Designing a minibinder against a multiubiquitin domain-containing protein

Target sequence: MENEKPGKGNDKPGSPGGGNGPKPVTIFVNTIAHQVAKDDISYEDVVHLAYPEGHGGQNPGYTVLYERANGNKAGSLGPGQSVKAKDGMIFDVTPTNLS

Starting binder sequence: SREEEARAIIERIEEGLYTLAMLLSMPKYEDLRPPIAERLGRRLREAAEELARILPEALDELERVLERVKREHPKVAKVIDYGIKAVREEKRLQ

The target is a multiubiquitin domain-containing protein from Actinomycetota, or possibly one domain of it. Its site combines strand residues T26, F28, A33, E67, R68, I90 and D92 with loop residues N30, T31, D87 and G88. F28 and I90 offer hydrophobic surface, while E67, D87 and D92 are acidic.

The 94-residue binder meets this site with helix 1, helix 2 and the loop between them. All structures and outcomes here come from computation, not measurement. Each mutant carries two substitutions in the binder and is compared with the baseline, the best design so far.

1. Does R12->E with R39->F strengthen binding to the target? No, predicted binding gets far weaker. In the baseline, R12 in helix 1 rests against target Y51, and R39 in helix 2 forms salt bridges with target E67 and D92 while lying against I90. The mutant has no reliable bound arrangement. Phenylalanine cannot pair with the acids, a plausible cause, although the charge reversal at position 12 may contribute.

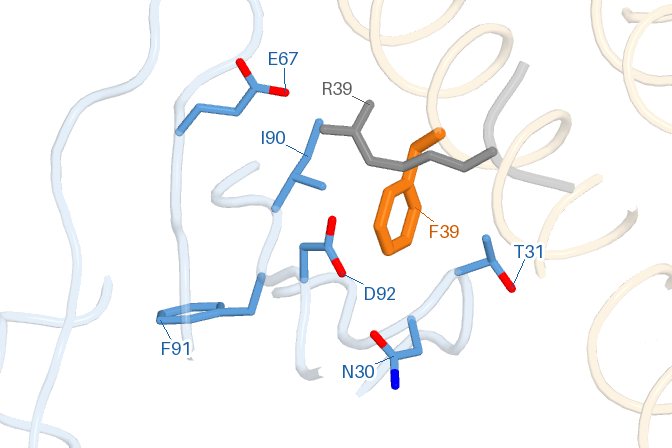
R39->F is shown with target N30, T31, E67, I90 and D92, with the old side chain gray, the new one orange and target residues blue. The close-ups each come from a single predicted structure, whose polar contacts are dashed; the text counts only contacts that most of the models share.

2. Consider L32->F with R39->F: does binding drop? Yes, it is predicted to drop steeply. L32 in binder helix 2 nestles among target F28, A69, G88 and I90, and the mutant cannot be placed with confidence. A rigid ring may fit that spot poorly, but the binder also gives up the charge of R39, so the two effects cannot be separated.

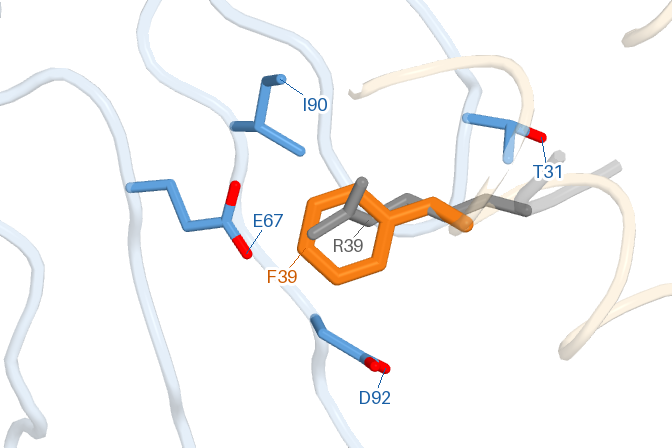
R39->F is shown beside target T31, E67, I90 and D92.

3. Were the binder to carry P34->E and R43->Q, how would it fare? It is predicted to do better than the baseline. Both positions lie in helix 2. R43 leans on target N30, whereas Q43 hydrogen-bonds to that residue's backbone. Position 34 makes no lasting target contact before or after, though replacing proline may steady the helix. Either could explain the gain, and both substitutions enter the baseline.

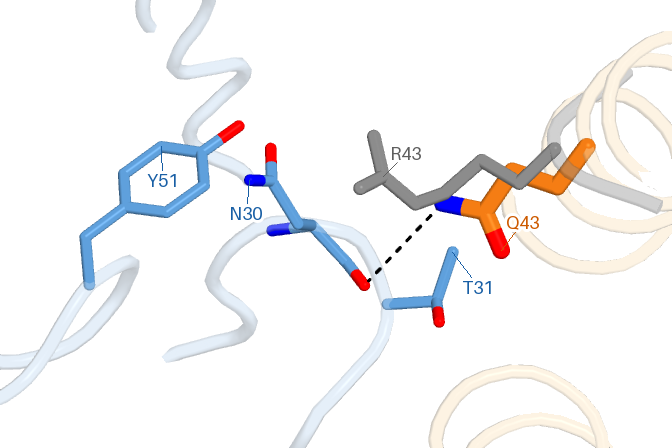
R43->Q is shown with target N30, T31 and Y51.

4. What would you expect R12->F and Y29->N to do to binding, if anything? They are predicted to weaken it greatly. Binder R12 now only grazes target I32, but Y29 in the binder loop hydrogen-bonds to target T26 and D87. No dependable complex emerges for the mutant. Asparagine can also form hydrogen bonds, yet it may be too short to reach tyrosine's partners.

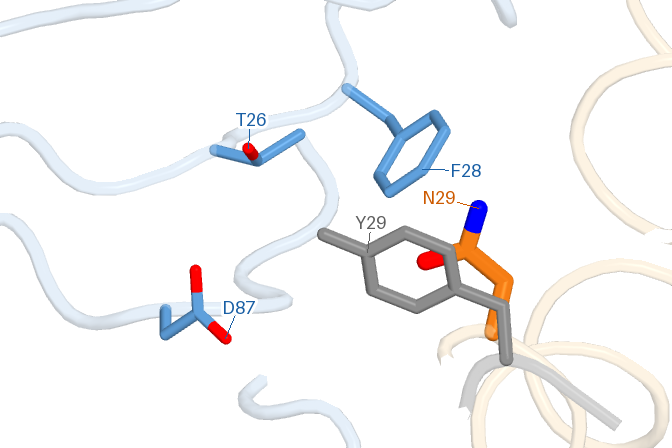
Y29->N is shown with target T26, F28 and D87.

5. What do E15->M and L32->F mean for predicted binding? Decline, and a large one. Position 15 in helix 1 touches target I32 either way. F32 keeps target F28 and G88 but trades R68 and I90 for A69. Binder T19 gains contact with target I32, while binder Y29 loses its hold on target D87. The larger ring may be nudging the neighbouring loop out of position.

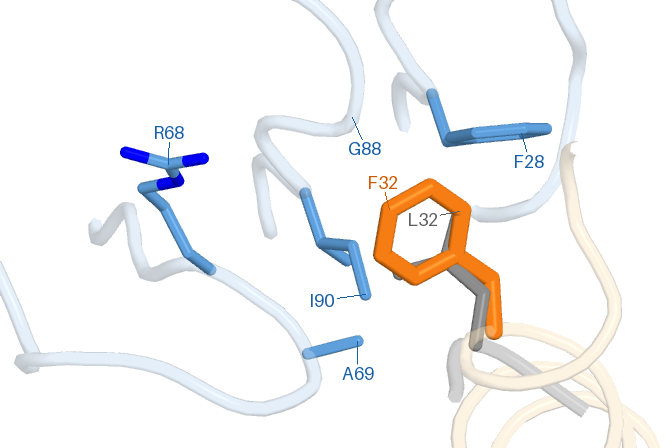
L32->F is shown among target F28, R68, A69, G88 and I90.

6. Does Y29->A with Q43->N strengthen binding? No, modelled binding becomes much weaker. A29 loses the hydrogen bonds to target T26 and D87, and the salt bridge from binder K28 to D87 disappears too. The shorter N43 gives up the backbone of target N30 and only brushes T31. The loss at K28 suggests that tyrosine helps position the whole loop, though this pair does not isolate its role.

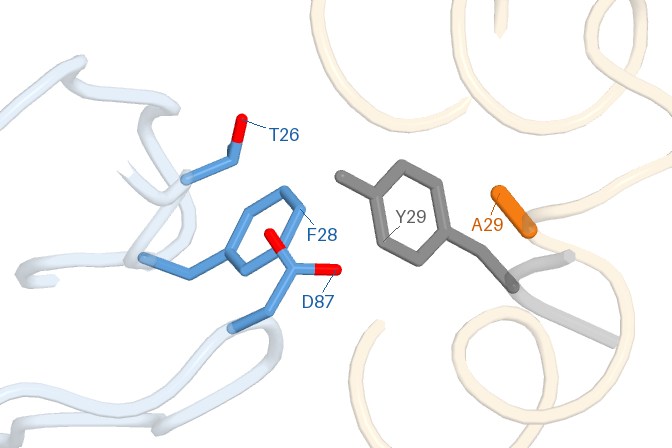
Y29->A is shown with target T26, F28 and D87.

7. Take R39->A with L40->E: does binding drop? Yes, computed binding drops sharply, and no trustworthy placement remains. Alanine removes the salt bridges to target E67 and D92, along with the long side chain lying against T31 and I90. Next door in helix 2, glutamate replaces a leucine that touches target T31. The pair makes this stretch more negative, which probably suits the target's acids badly.

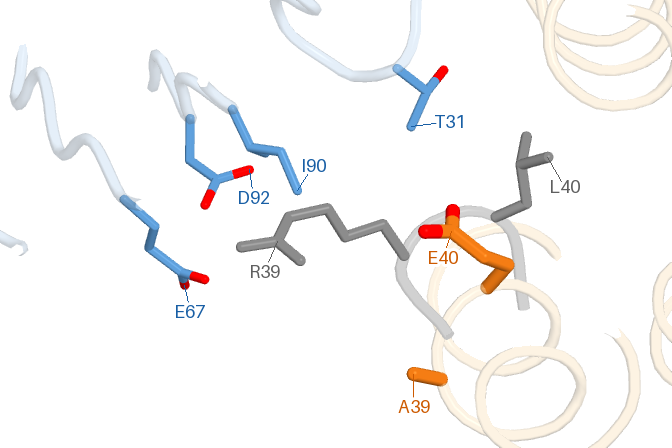
R39->A and L40->E are overlaid on the baseline's pose, with target T31, E67, I90 and D92.

8. If the binder carried D31->S and R39->K, how would it compare with the baseline? It is predicted to fare far worse. In helix 2, D31 forms a salt bridge with target R68, and R39 pairs with target E67 and D92. Neither replacement keeps a steady contact, and the binder sits differently. Lysine preserves the charge but lacks arginine's broad guanidinium group, which may be needed to engage both acids.

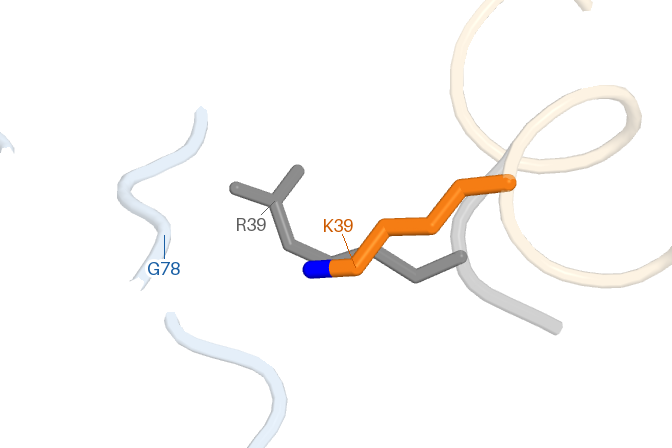
R39->K is shown with target G78, with the baseline binder overlaid on the mutant's pose.

9. What effect, if any, should E15->R and I36->L have on binding? Essentially none is predicted. R15 still touches target I32, and L36 in helix 2 meets target F28, T31 and I90 just as isoleucine does. Binder T19 adds packing and a backbone hydrogen bond with target A33, and binder Y29 reaches target F28, without a net benefit. Preserved packing may explain the tolerance. The baseline stays as it is.

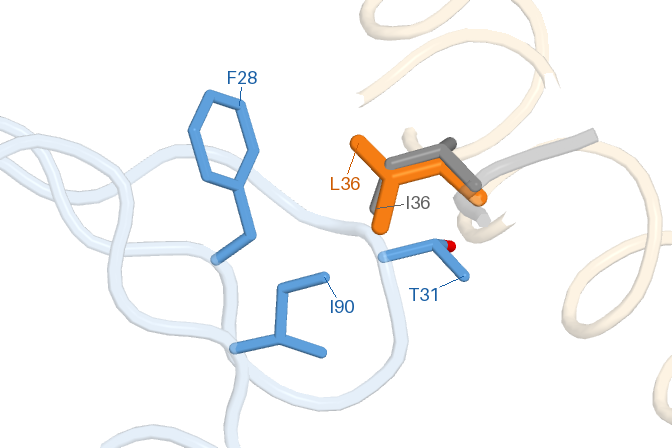
I36->L is shown with target F28, T31 and I90.

10. Which word describes predicted binding after R12->E and G16->D? Decline, by a wide margin. In helix 1, R12 only skims target I32, and G16 skims target T31 and I32, yet the mutant has no convincing bound position. Such light contacts do not explain the result by themselves. Aspartate may crowd a space that glycine leaves open, or the added negative charge may be unfavorable.

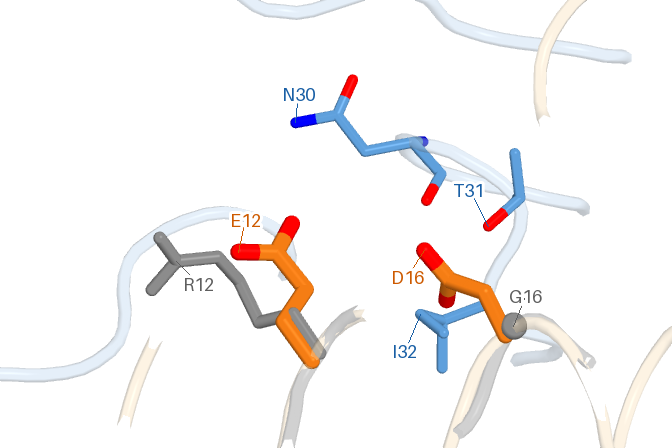
G16->D and R12->E are overlaid on the baseline's pose, with target N30, T31 and I32.

11. Do P35->N and R39->E make binding stronger? No, it is predicted to be far weaker, with no reliable complex. P35 in helix 2 lies against target I90, and asparagine is a more polar partner for that hydrophobic side chain. Glutamate at position 39 would face target E67 and D92, plausibly turning attraction into repulsion.

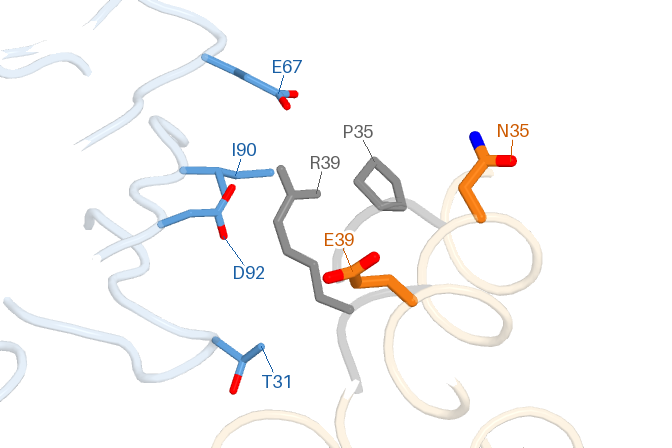
R39->E and P35->N are overlaid on the baseline's pose, with target T31, E67, I90 and D92.

12. Judge L23->S with I36->G: does binding fall? Yes, predicted binding falls a long way, and the mutant's placement is uncertain. L23 in helix 1 covers target F28, while binder I36 touches target F28, T31 and I90. The substitutions strip hydrophobic bulk from both helices around the same aromatic ring, a likely cause. Glycine may also loosen helix 2.

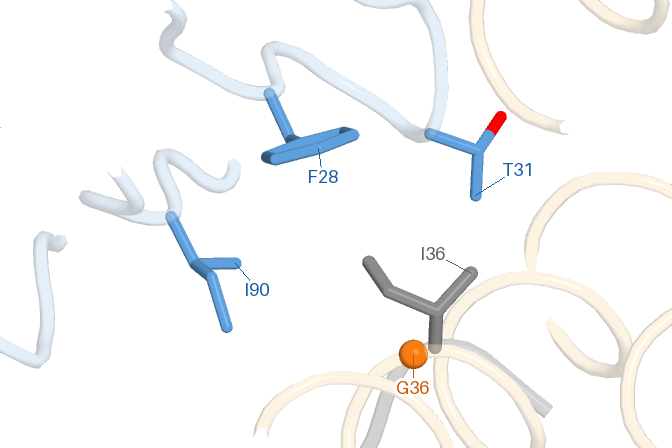
I36->G is shown with target F28, T31 and I90.

13. Were the binder to carry D31->R and Q43->Y, where would it stand? It is predicted to be on par with the baseline. R31 loses the salt bridge to target R68 and just brushes A69 and N70, while binder L32 shifts from target R68 to A69. Y43 exchanges the hydrogen bond to target N30 for packing against T31 and I32. New packing may offset the losses, or those polar contacts may matter little. Neither substitution is kept.

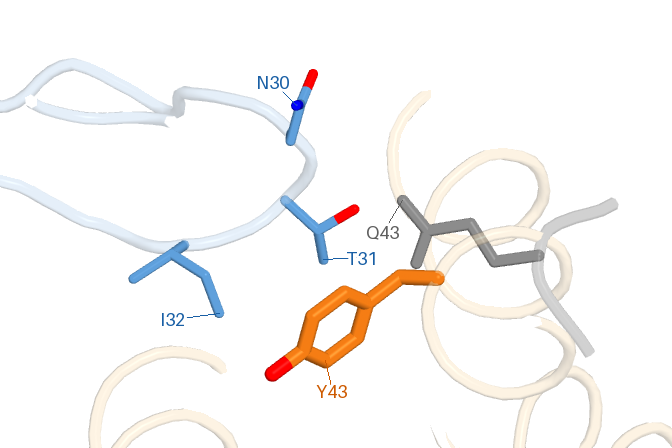
Q43->Y is shown with target N30, T31 and I32.

14. What would you expect from L32->F with L40->I? Modelled binding weakens severely, leaving no credible bound arrangement. Baseline L32 fits against target F28, R68, G88 and I90, and L40 meets target T31. Both replacements remain hydrophobic, so shape is the likelier problem. Phenylalanine at position 32 has now fared badly alongside three different substitutions, which casts suspicion on it without isolating it.

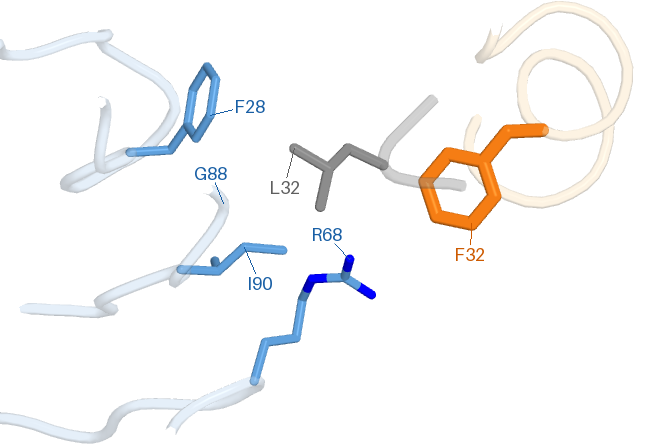
L32->F is overlaid on the baseline's pose, with target F28, R68, G88 and I90.

15. What is the predicted binding consequence of E46->L and E49->R? Improvement. Both positions lie farther along helix 2, and neither steadily touches the target before or after, so contacts do not explain the gain. Removing two acids and adding a base might suit the acidic site or alter the helix's stability. Both substitutions join the baseline.

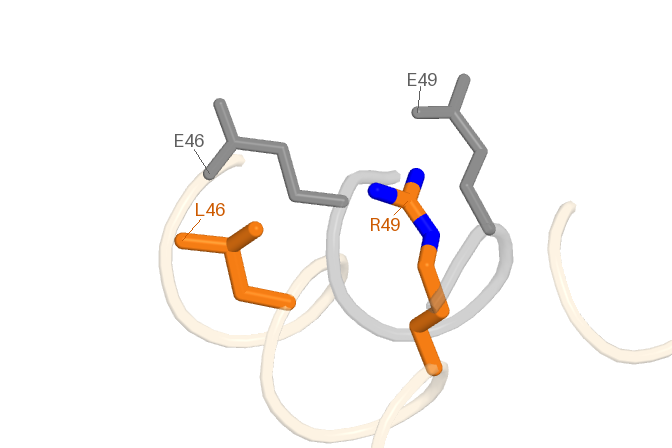
E46->L and E49->R are shown, with no target residue near enough to draw.

16. Does Y29->S with R39->K strengthen binding? No, computed binding is much weaker, and the mutant cannot be confidently positioned. In this baseline, Y29 hydrogen-bonds to and rests against target D87, while R39 bridges target E67 and D92. Serine keeps a hydroxyl and lysine keeps a positive charge, which suggests that reach and geometry matter at one or both positions.

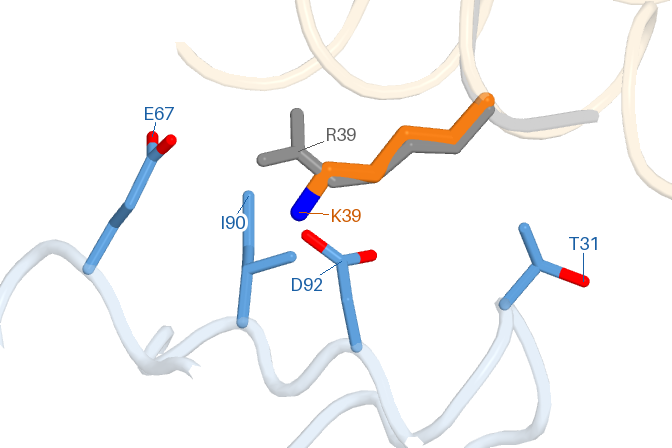
R39->K is overlaid on the baseline's pose, with target T31, E67, I90 and D92.

17. Consider L32->M with Q43->M: does binding drop? Yes, the predicted drop is large. M32 retains target F28, R68 and G88 and adds I90. Binder Q43 now simply rests on target N30, and M43 moves to target T31 and I32. Meanwhile, binder P35 loses its packing with target I90, and binder R39 its packing with target D92. The new contacts may come at the cost of how helix 2 sits.

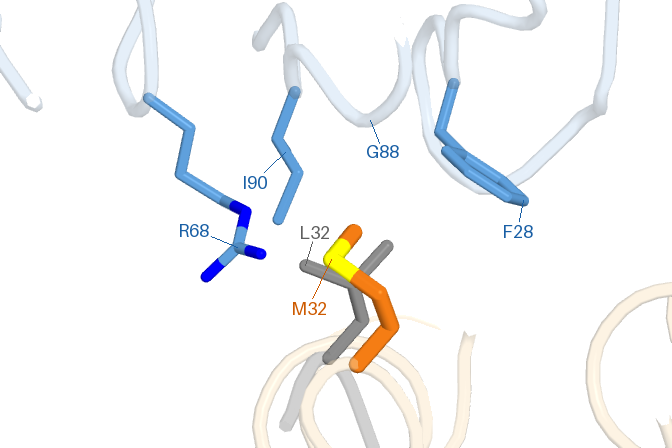
L32->M is shown among target F28, R68, G88 and I90.

18. With L20->N and L40->N, how would the binder fare against the baseline? It is predicted to do far worse. Position 20 in helix 1 gives up packing against target F28 for a hydrogen bond to the backbone of target T31, which N40 now scarcely reaches. Binder L24 takes over from L23 in touching F28. One new hydrogen bond apparently cannot repay the loss of two leucines. The baseline is unchanged.

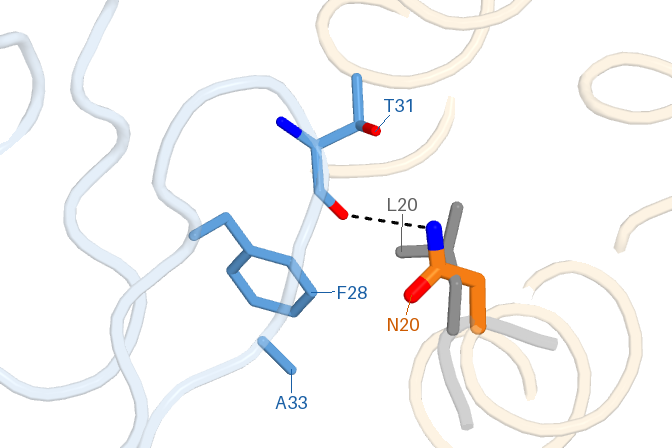
L20->N is shown with target F28, T31 and A33.

The best design is mutant 15, which carries P34->E, R43->Q, E46->L and E49->R and is predicted to bind far better than the starting binder.

Final binder sequence: SREEEARAIIERIEEGLYTLAMLLSMPKYEDLREPIAERLGRQLRLAARELARILPEALDELERVLERVKREHPKVAKVIDYGIKAVREEKRLQ

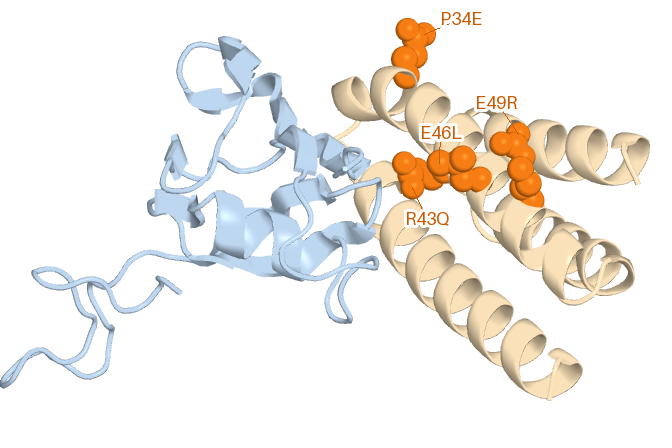
The final complex shows the target in pale blue and the binder in pale orange, with side chains that differ from the start as orange spheres.

The predictions favor a close hydrophobic fit over target F28 and I90, supplied by binder L20, L23, L32, P35 and I36, with L40 against target T31. Leucine is preferred at position 32, while position 36 appears to accept isoleucine or leucine. Around this patch, they favor arginine at binder position 39 for target E67 and D92, and tyrosine at 29 beside K28 for target D87. Binder D31 and Q43 contact target R68 and N30, but these interactions seem replaceable.

Because substitutions come in pairs, each preference is an inference. The predicted gains come from helix 2 positions at or beyond the edge of the interface, with the central residues left intact. The predictions argue against polar or tiny residues in the binder's hydrophobic patch, phenylalanine or methionine at 32, added acids at 12 and 16, shorter side chains at 29, and replacing R39, even with lysine.